Engineer: The target is a type II toxin-antitoxin RelE/ParE family toxin from Acidimicrobiales, or possibly one domain of it: MPTRSVRLRERAAADIDRAVDFYLAEADTEVALRFVDAVARAVGQISRSPQSGSLQFSYELEIPGLRVRPLARFPYLVFYVVVDDVVDVWRILHTRRDIPSAIGDQIGT

The starting design is an 80-residue minibinder: QRRREQNRRIRRQVYRWFEKILKHVKRKKRRNGDDDDDEPEPLLEQIISGFVRLFRAFPGEDPDEVEELYREFRRLFRAV

The two are predicted to dock like this:
């Protein structure tokens, strides 16, 4: 199975950074590490099977090809698109976020 | 050239998250007054393994870089 190159946008990296800070402050090191591991597993799965992510937000947000994949055991969603065999990870957002607003800033600005 | 630049950015981000978690671990150990961890604990090995896996999730790195990552993470542990 071919693996795709993965690009992590600065906002996606900042999303991970904020989540790590949150879990270190509100839980413990083991929870923060499990979050990091969940991200690693999700990115790996996307890299191997980029078309397996859901298009459920693509129509609603009018962004063709926007896919989403949840993190295992964490309430976060990985938003990405595939362009020229590169997986472009846009955001990693908590499921309770205002998704349209958070993604809109990525596009319109 | 741009692929190398993206890999450098990803590497810096992974190291930043690793350092954050290590500082938290070491802060907790100092509060417990424990000074007997001259070698990696099982938790440290779990942390290093998780971050190597995270870095490897971004395809395009060569195998020598993975061994370097292990050495770099251990070095960072001692420095923090």
């Amino acid at each position: 199975m071919p693996t795709r190159s993965v690009r992590l946008r600065e906002r996606a990296a900042a999303d991970i950074d904020r989540a790590v800070d949150f879990y270190l402050a509100e839980a413990d090191t083991e929870v923060a590490l499990r979050f990091v591991d969940a991200v690693a597993r999700a990115v790996g799965q996307i890299s191997r099977s980029p078309q397996s992510g859901s298009l459920q937000f693509s129509y609603e947000l009018e962004i063709p090809g926007l896919r989403v994949r949840p993190l295992a055991r964490f309430p976060y969603l990985v938003f990405y698109v595939v362009v020229d065999d590169v997986v472009d990870v846009w955001r990693i957002l908590h499921t309770r976020r205002d998704i349209p607003s958070a993604i809109g800033d990525q596009i319109g600005t | 050239q741009r692929r190398r630049e993206q890999n450098r950015r990803i590497r810096r981000q992974v190291y930043r998250w690793f350092e954050k978690i290590l500082k938290h671990v070491k802060r907790k150990k100092r509060r417990n007054g424990d000074d007997d961890d001259d070698e990696p604990e099982p938790l440290l090995e779990q942390i290093i393994s998780g971050f190597v896996r995270l870095f490897r999730a971004f395809p395009g790195e060569d195998p020598d870089e993975v061994e370097e990552l292990y050495r770099e993470f251990r070095r960072l542990f001692r420095a923090v």

Where does it sit?

Analyst: Its first two helices lie against the target's helical stretches from Ala13 to Leu24 and Thr29 to Val43, and a loop reaches the target's strand around Val6 and Leu8. Every structure and binding outcome here comes from computation, not measurement.

Engineer: What do Lys20Arg and Phe51Lys do together?

Analyst: The candidate is predicted to bind far worse, with no reliable placement on the target. Lys20, in the first helix, forms salt bridges with the target's Asp17 and Asp21, while Phe51, in the second, rests against its Val36. Putting a charge beside valine could be costly, but the two effects can't be separated.

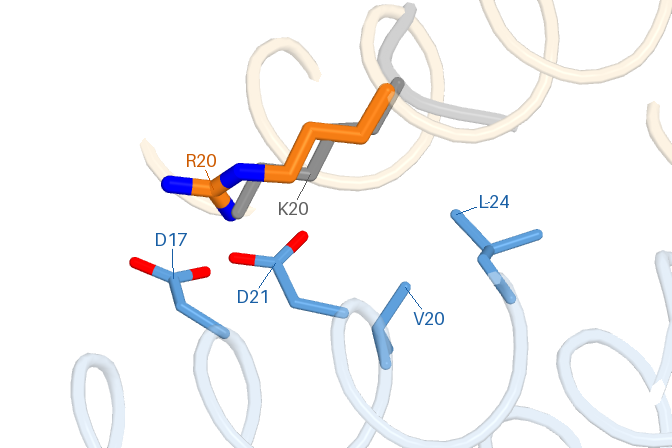
Lys20Arg near target Asp17, Val20, Asp21 and Leu24, with the old side chain gray, the new one orange and the target's residues blue. In every panel, a dashed line is a polar contact in that particular model; some don't hold up in repeat predictions, and the text doesn't count them.

Engineer: How about Trp17Met?

Analyst: Predicted affinity is lower. In the first helix, Trp17 covers the target's Ala13, Ile16 and Asp17, whereas the methionine version finds no dependable pose. A thin, flexible chain probably can't replace that broad ring.

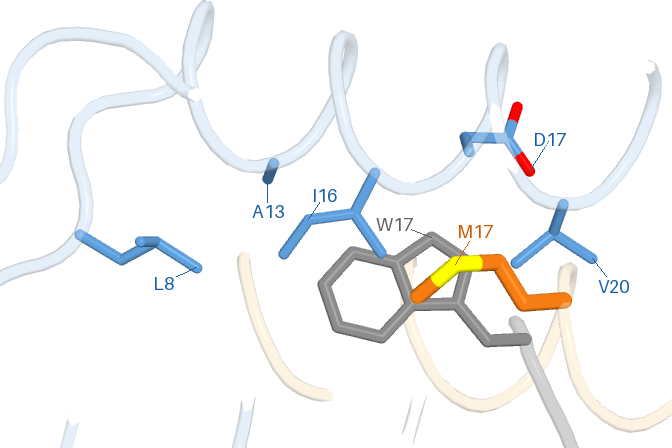
Trp17Met beside target Ala13, Ile16 and Asp17.

Engineer: And Ile21Gln with Phe51Tyr?

Analyst: The pair is predicted to weaken binding sharply, leaving the pose uncertain. Ile21, in the first helix, touches the target's Val20 and Leu24, and Phe51 meets its Val36. Both changes bring polar groups to greasy surfaces, so either could be responsible.

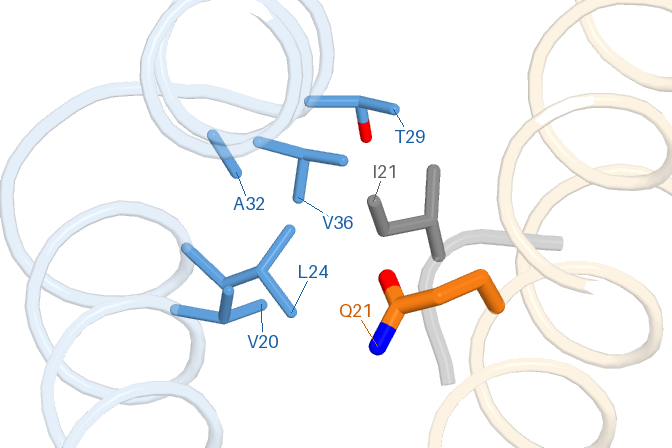
Ile21Gln with target Val20, Leu24 and Val36.

Engineer: What happens with Gln46Arg?

Analyst: Predicted binding is improved, and this becomes the baseline. From the second helix, glutamine only grazes the target's Leu33. Arginine lies against it and forms a salt bridge with the target's Glu30. That seems to outweigh the like charge of target Arg34 nearby and the loss of contacts from binder Ala57 to target Ala40 and binder Pro59 to target Val6.

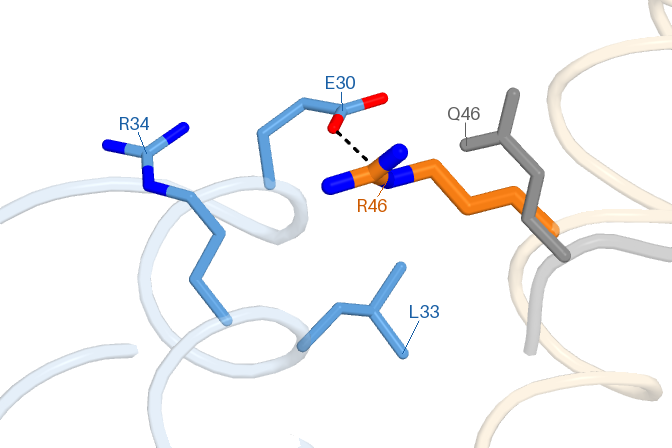
Gln46Arg with target Glu30, Leu33 and Arg34.

Engineer: What about Arg53Glu and Leu54Phe, on that same helix?

Analyst: This candidate is predicted to bind worse. Arg53 pairs with the target's Asp37 and touches Ala40, though it sits near the positive Arg41. Glutamate merely brushes Ala40. Phenylalanine at 54 keeps target Ala40 but trades Val36 for Val39, and binder Ile21 gains target Leu33. The lost salt bridge or the bulkier ring might explain the drop.

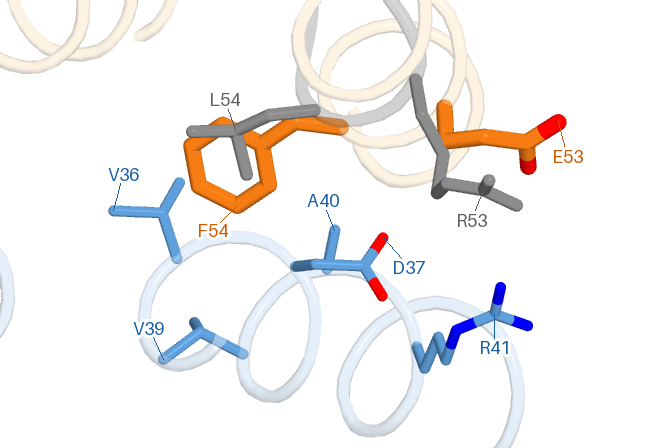
Arg53Glu and Leu54Phe with target Val36, Asp37, Val39, Ala40 and Arg41.

Engineer: How does Ile21Val fare?

Analyst: It is predicted to strengthen binding, and the baseline now carries it alongside Arg46. Valine gives up the target's Val20 but keeps Leu24. Elsewhere, binder Leu54, Ala57 and Pro59 pick up target Val39, Ala40 and Thr3, respectively. Perhaps the smaller side chain lets the binder settle more closely.

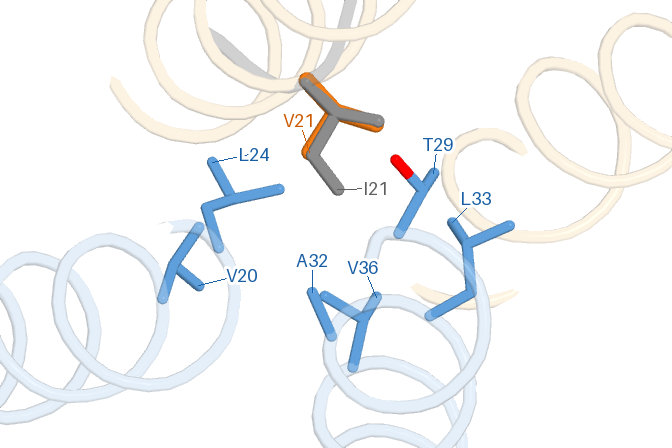
Ile21Val near target Val20 and Leu24.

Engineer: And Phe58Pro, in the loop?

Analyst: Predicted affinity is much lower, and no convincing complex emerges. Phe58 nestles among the target's Val6, Leu8 and Val43. Proline has far less reach and restricts the backbone, so it likely leaves that hydrophobic patch uncovered.

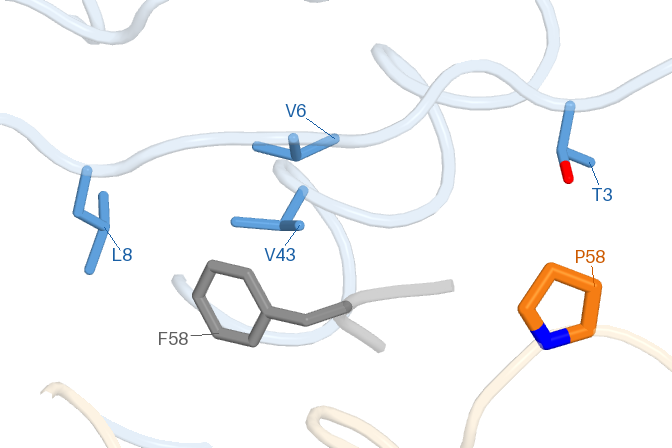
Phe58Pro, laid onto the earlier design's pose, with target Val6, Leu8 and Val43.

Engineer: What does Trp17Gln do?

Analyst: It is predicted to bind far worse, with no settled pose. In this baseline, tryptophan both covers the target's Ala13, Ile16 and Asp17 and hydrogen-bonds to that aspartate. Glutamine can donate a hydrogen bond too, which suggests the large nonpolar face is what's missing.

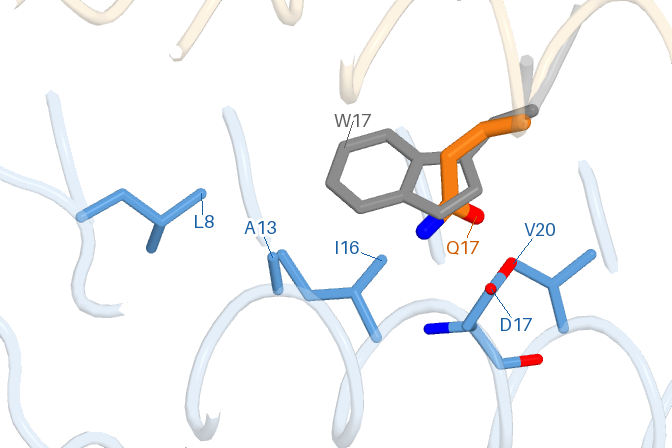
Trp17Gln beside target Ala13, Ile16 and Asp17.

Engineer: Suppose Trp17Gln comes with Leu76Glu?

Analyst: Predicted binding is greatly reduced, again without a reliable pose. Leu76, in the third helix, has no consistent target contact. Replacing the tryptophan is enough on its own for such a drop, so this says little about position 76.

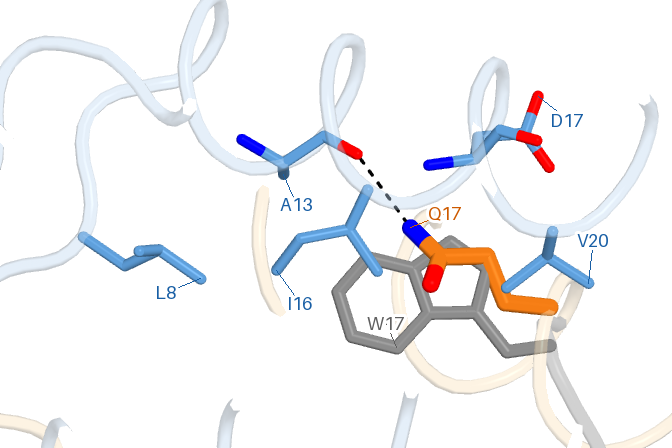
Trp17Gln with target Leu8, Ala13, Ile16, Asp17 and Val20.

Engineer: What about Ile10Thr with Lys20Arg?

Analyst: Together they are predicted to weaken binding greatly. Position 10, in the first helix, only skims the target's Val6 with either residue. Lys20 bridges the target's Asp17 and Asp21 and lies along Val20 and Leu24, but arginine retains just Asp21. Charge alone may therefore be insufficient, although the threonine could contribute.

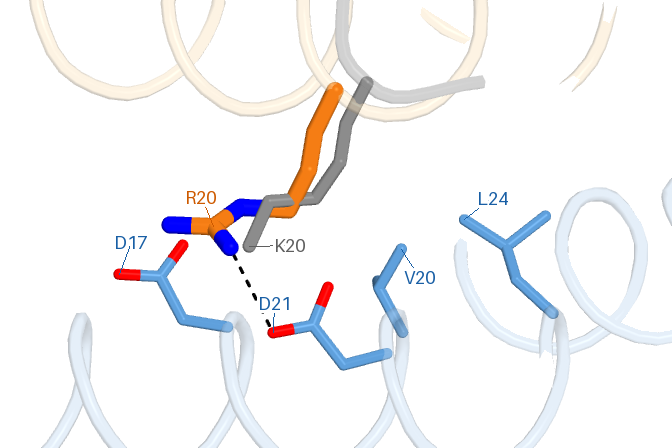
Lys20Arg with target Asp17, Val20, Asp21 and Leu24.

Engineer: And Lys20Ala by itself?

Analyst: Predicted affinity falls steeply, and the binder has no clear placement. Alanine lacks both the charge that pairs with the target's aspartates and the long stem that meets its Val20 and Leu24.

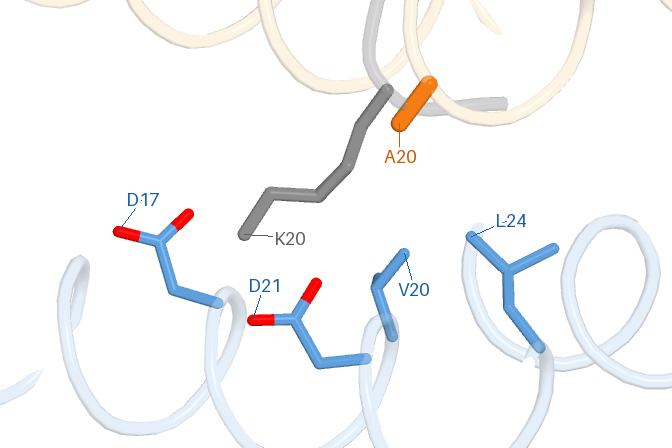
Lys20Ala near target Asp17, Val20, Asp21 and Leu24.

Engineer: How does His24Arg turn out?

Analyst: It is predicted to bind worse. Like histidine, this first-helix arginine touches the target's Leu24, and it adds a hydrogen bond to that residue's backbone. However, binder Gln13, Lys20 and Ala57 lose their packing against target Ala13, Asp21 and Ala40, respectively. Binder Arg53 gains target Ala40 but approaches the like-charged Arg41. The local gain seems to cost fit elsewhere.

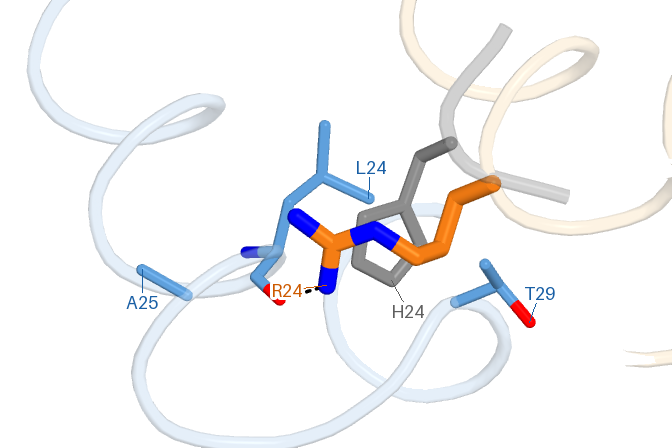
His24Arg with target Leu24, Ala25 and Thr29.

Engineer: What about Lys20His?

Analyst: Predicted binding is reduced. Histidine offers a hydrogen bond to the target's Asp21 in place of lysine's salt bridges and nonpolar contacts. Being shorter and mostly neutral, it is probably only a partial substitute.

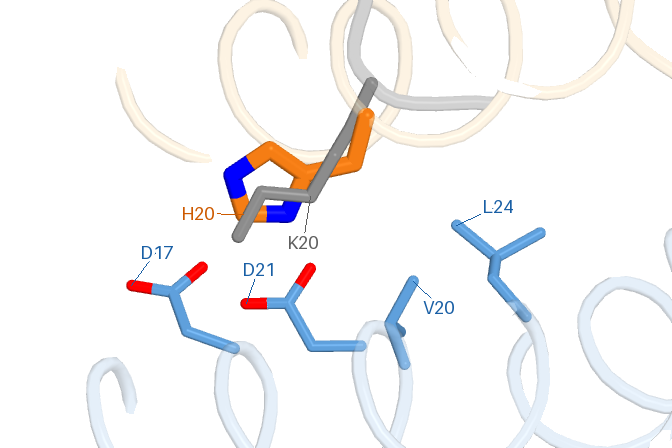
Lys20His with target Asp17, Val20, Asp21 and Leu24.

Engineer: And Arg46Tyr together with Phe58Trp?

Analyst: That candidate is predicted to bind much worse and has no trustworthy pose. Tyrosine can't keep arginine's salt bridge to the target's Glu30, and tryptophan may crowd its Val6, Leu8 and Val43. Neither effect is isolated.

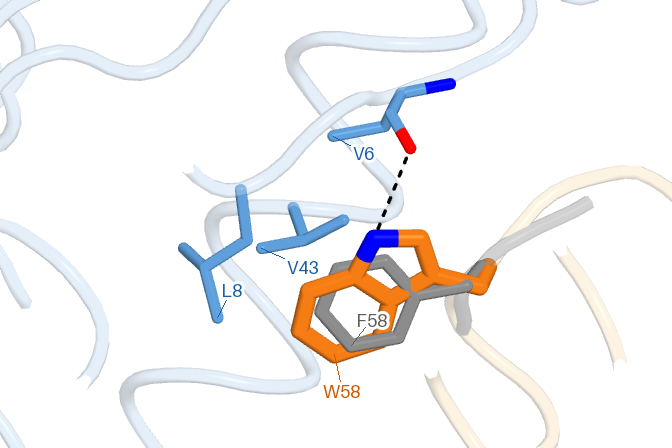
Phe58Trp among target Val6, Leu8 and Val43.

Engineer: What comes of Asn7Tyr with Arg53Asp?

Analyst: Predicted affinity is higher, and both changes join the baseline. Position 7, in the first helix, makes no steady target contact before or after. Asp53 only grazes the target's Ala40 and gives up the salt bridge to Asp37, but binder Arg46 now pairs with Asp37 and regains target Leu33. That handover may help, though neither change can take the credit alone. It also suggests that losing Arg53 needn't explain the earlier result with Arg53Glu and Leu54Phe.

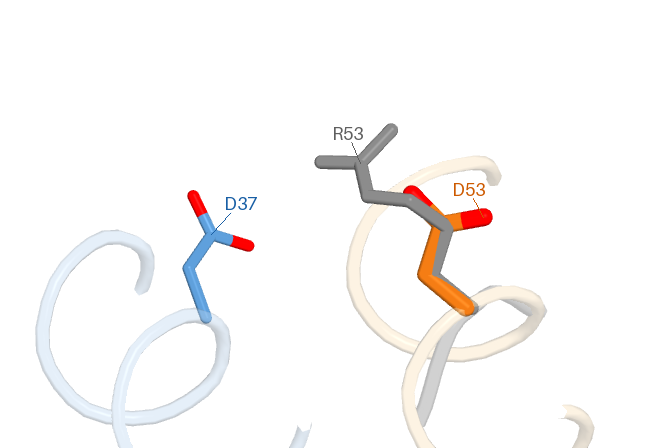
Arg53Asp near target Asp37.

Engineer: What about Lys28Glu with Phe58Pro?

Analyst: The combination is predicted to weaken binding severely, with the pose unresolved. Lys28, in the first helix, has no lasting target contact. Taking the ring away from the target's Val6, Leu8 and Val43 is the likelier cause, given how proline fares alone in an earlier baseline.

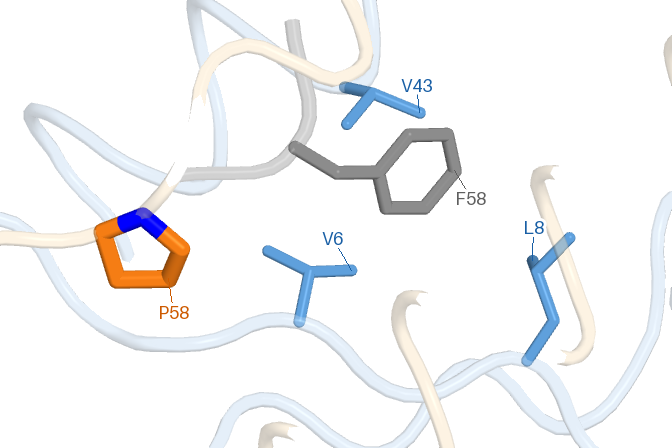
Phe58Pro, overlaid on the earlier design's pose, beside target Val6, Leu8 and Val43.

Engineer: How about Lys20Glu and Phe51Met?

Analyst: Predicted binding is sharply reduced, and no reliable arrangement appears. Glutamate would face the target's Asp17 and Asp21 with a repelling charge, while methionine removes the ring against its Val36. The charge reversal is a plausible cause, but their shares are unknown.

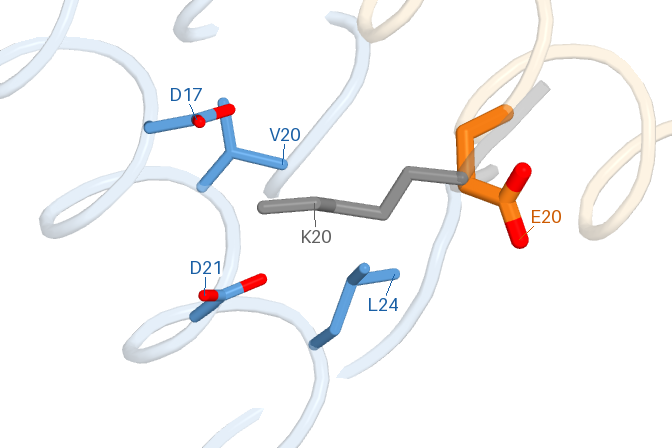
Lys20Glu with target Asp17, Val20, Asp21 and Leu24.

Engineer: And Phe58Pro alone on this baseline?

Analyst: It is predicted to bind far worse, again without a credible pose. The phenylalanine's contacts with the target's Val6, Leu8 and Val43 appear to matter here too, even with Lys28 intact.

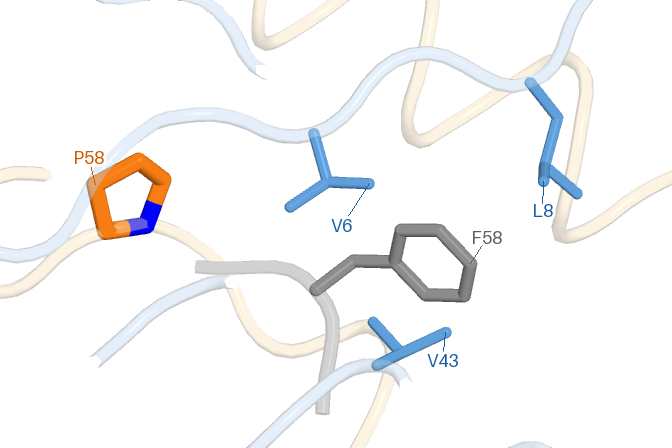
Phe58Pro, placed on the earlier design's pose, near target Val6, Leu8 and Val43.

Engineer: Which design comes out best overall?

Analyst: The one carrying Asn7Tyr, Ile21Val, Gln46Arg and Arg53Asp. It is predicted to bind far better than the start, with a confidently modelled interface: QRRREQYRRIRRQVYRWFEKVLKHVKRKKRRNGDDDDDEPEPLLERIISGFVDLFRAFPGEDPDEVEELYREFRRLFRAV

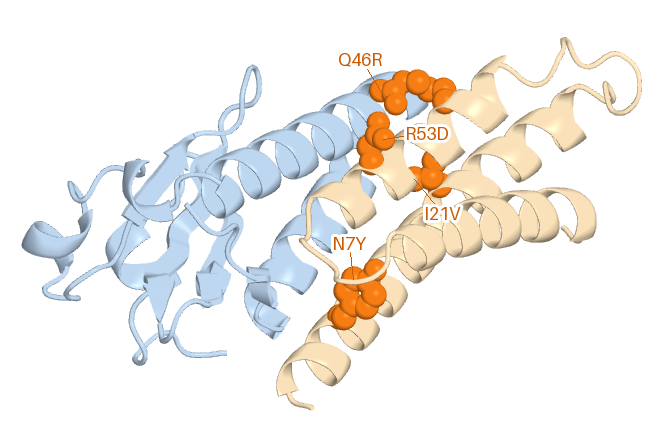
The whole final complex, with the target pale blue, the binder pale orange and the side chains that differ from the start as orange spheres.

Engineer: So what does this target want from a binder?

Analyst: The predictions favor tryptophan at binder position 17 over the target's Ala13 and Ile16, lysine at 20 between its Asp17 and Asp21, and phenylalanine at 58 against its Val6, Leu8 and Val43. They also favor a compact valine at 21 beside the target's Leu24, and arginine at 46 reaching its Glu30 and Asp37. Phe51 and Leu54 cover the hydrophobic surface around target Val36 and look worth keeping, though they change only in paired candidates. Tyr7 and Asp53 are likewise supported only together.

The predictions argue against smaller side chains at 17, losing lysine's charge and reach at 20, arginine at 24 and proline at 58. Less certainly, they discourage polar groups at 21 and 51, where the target presents a nonpolar face.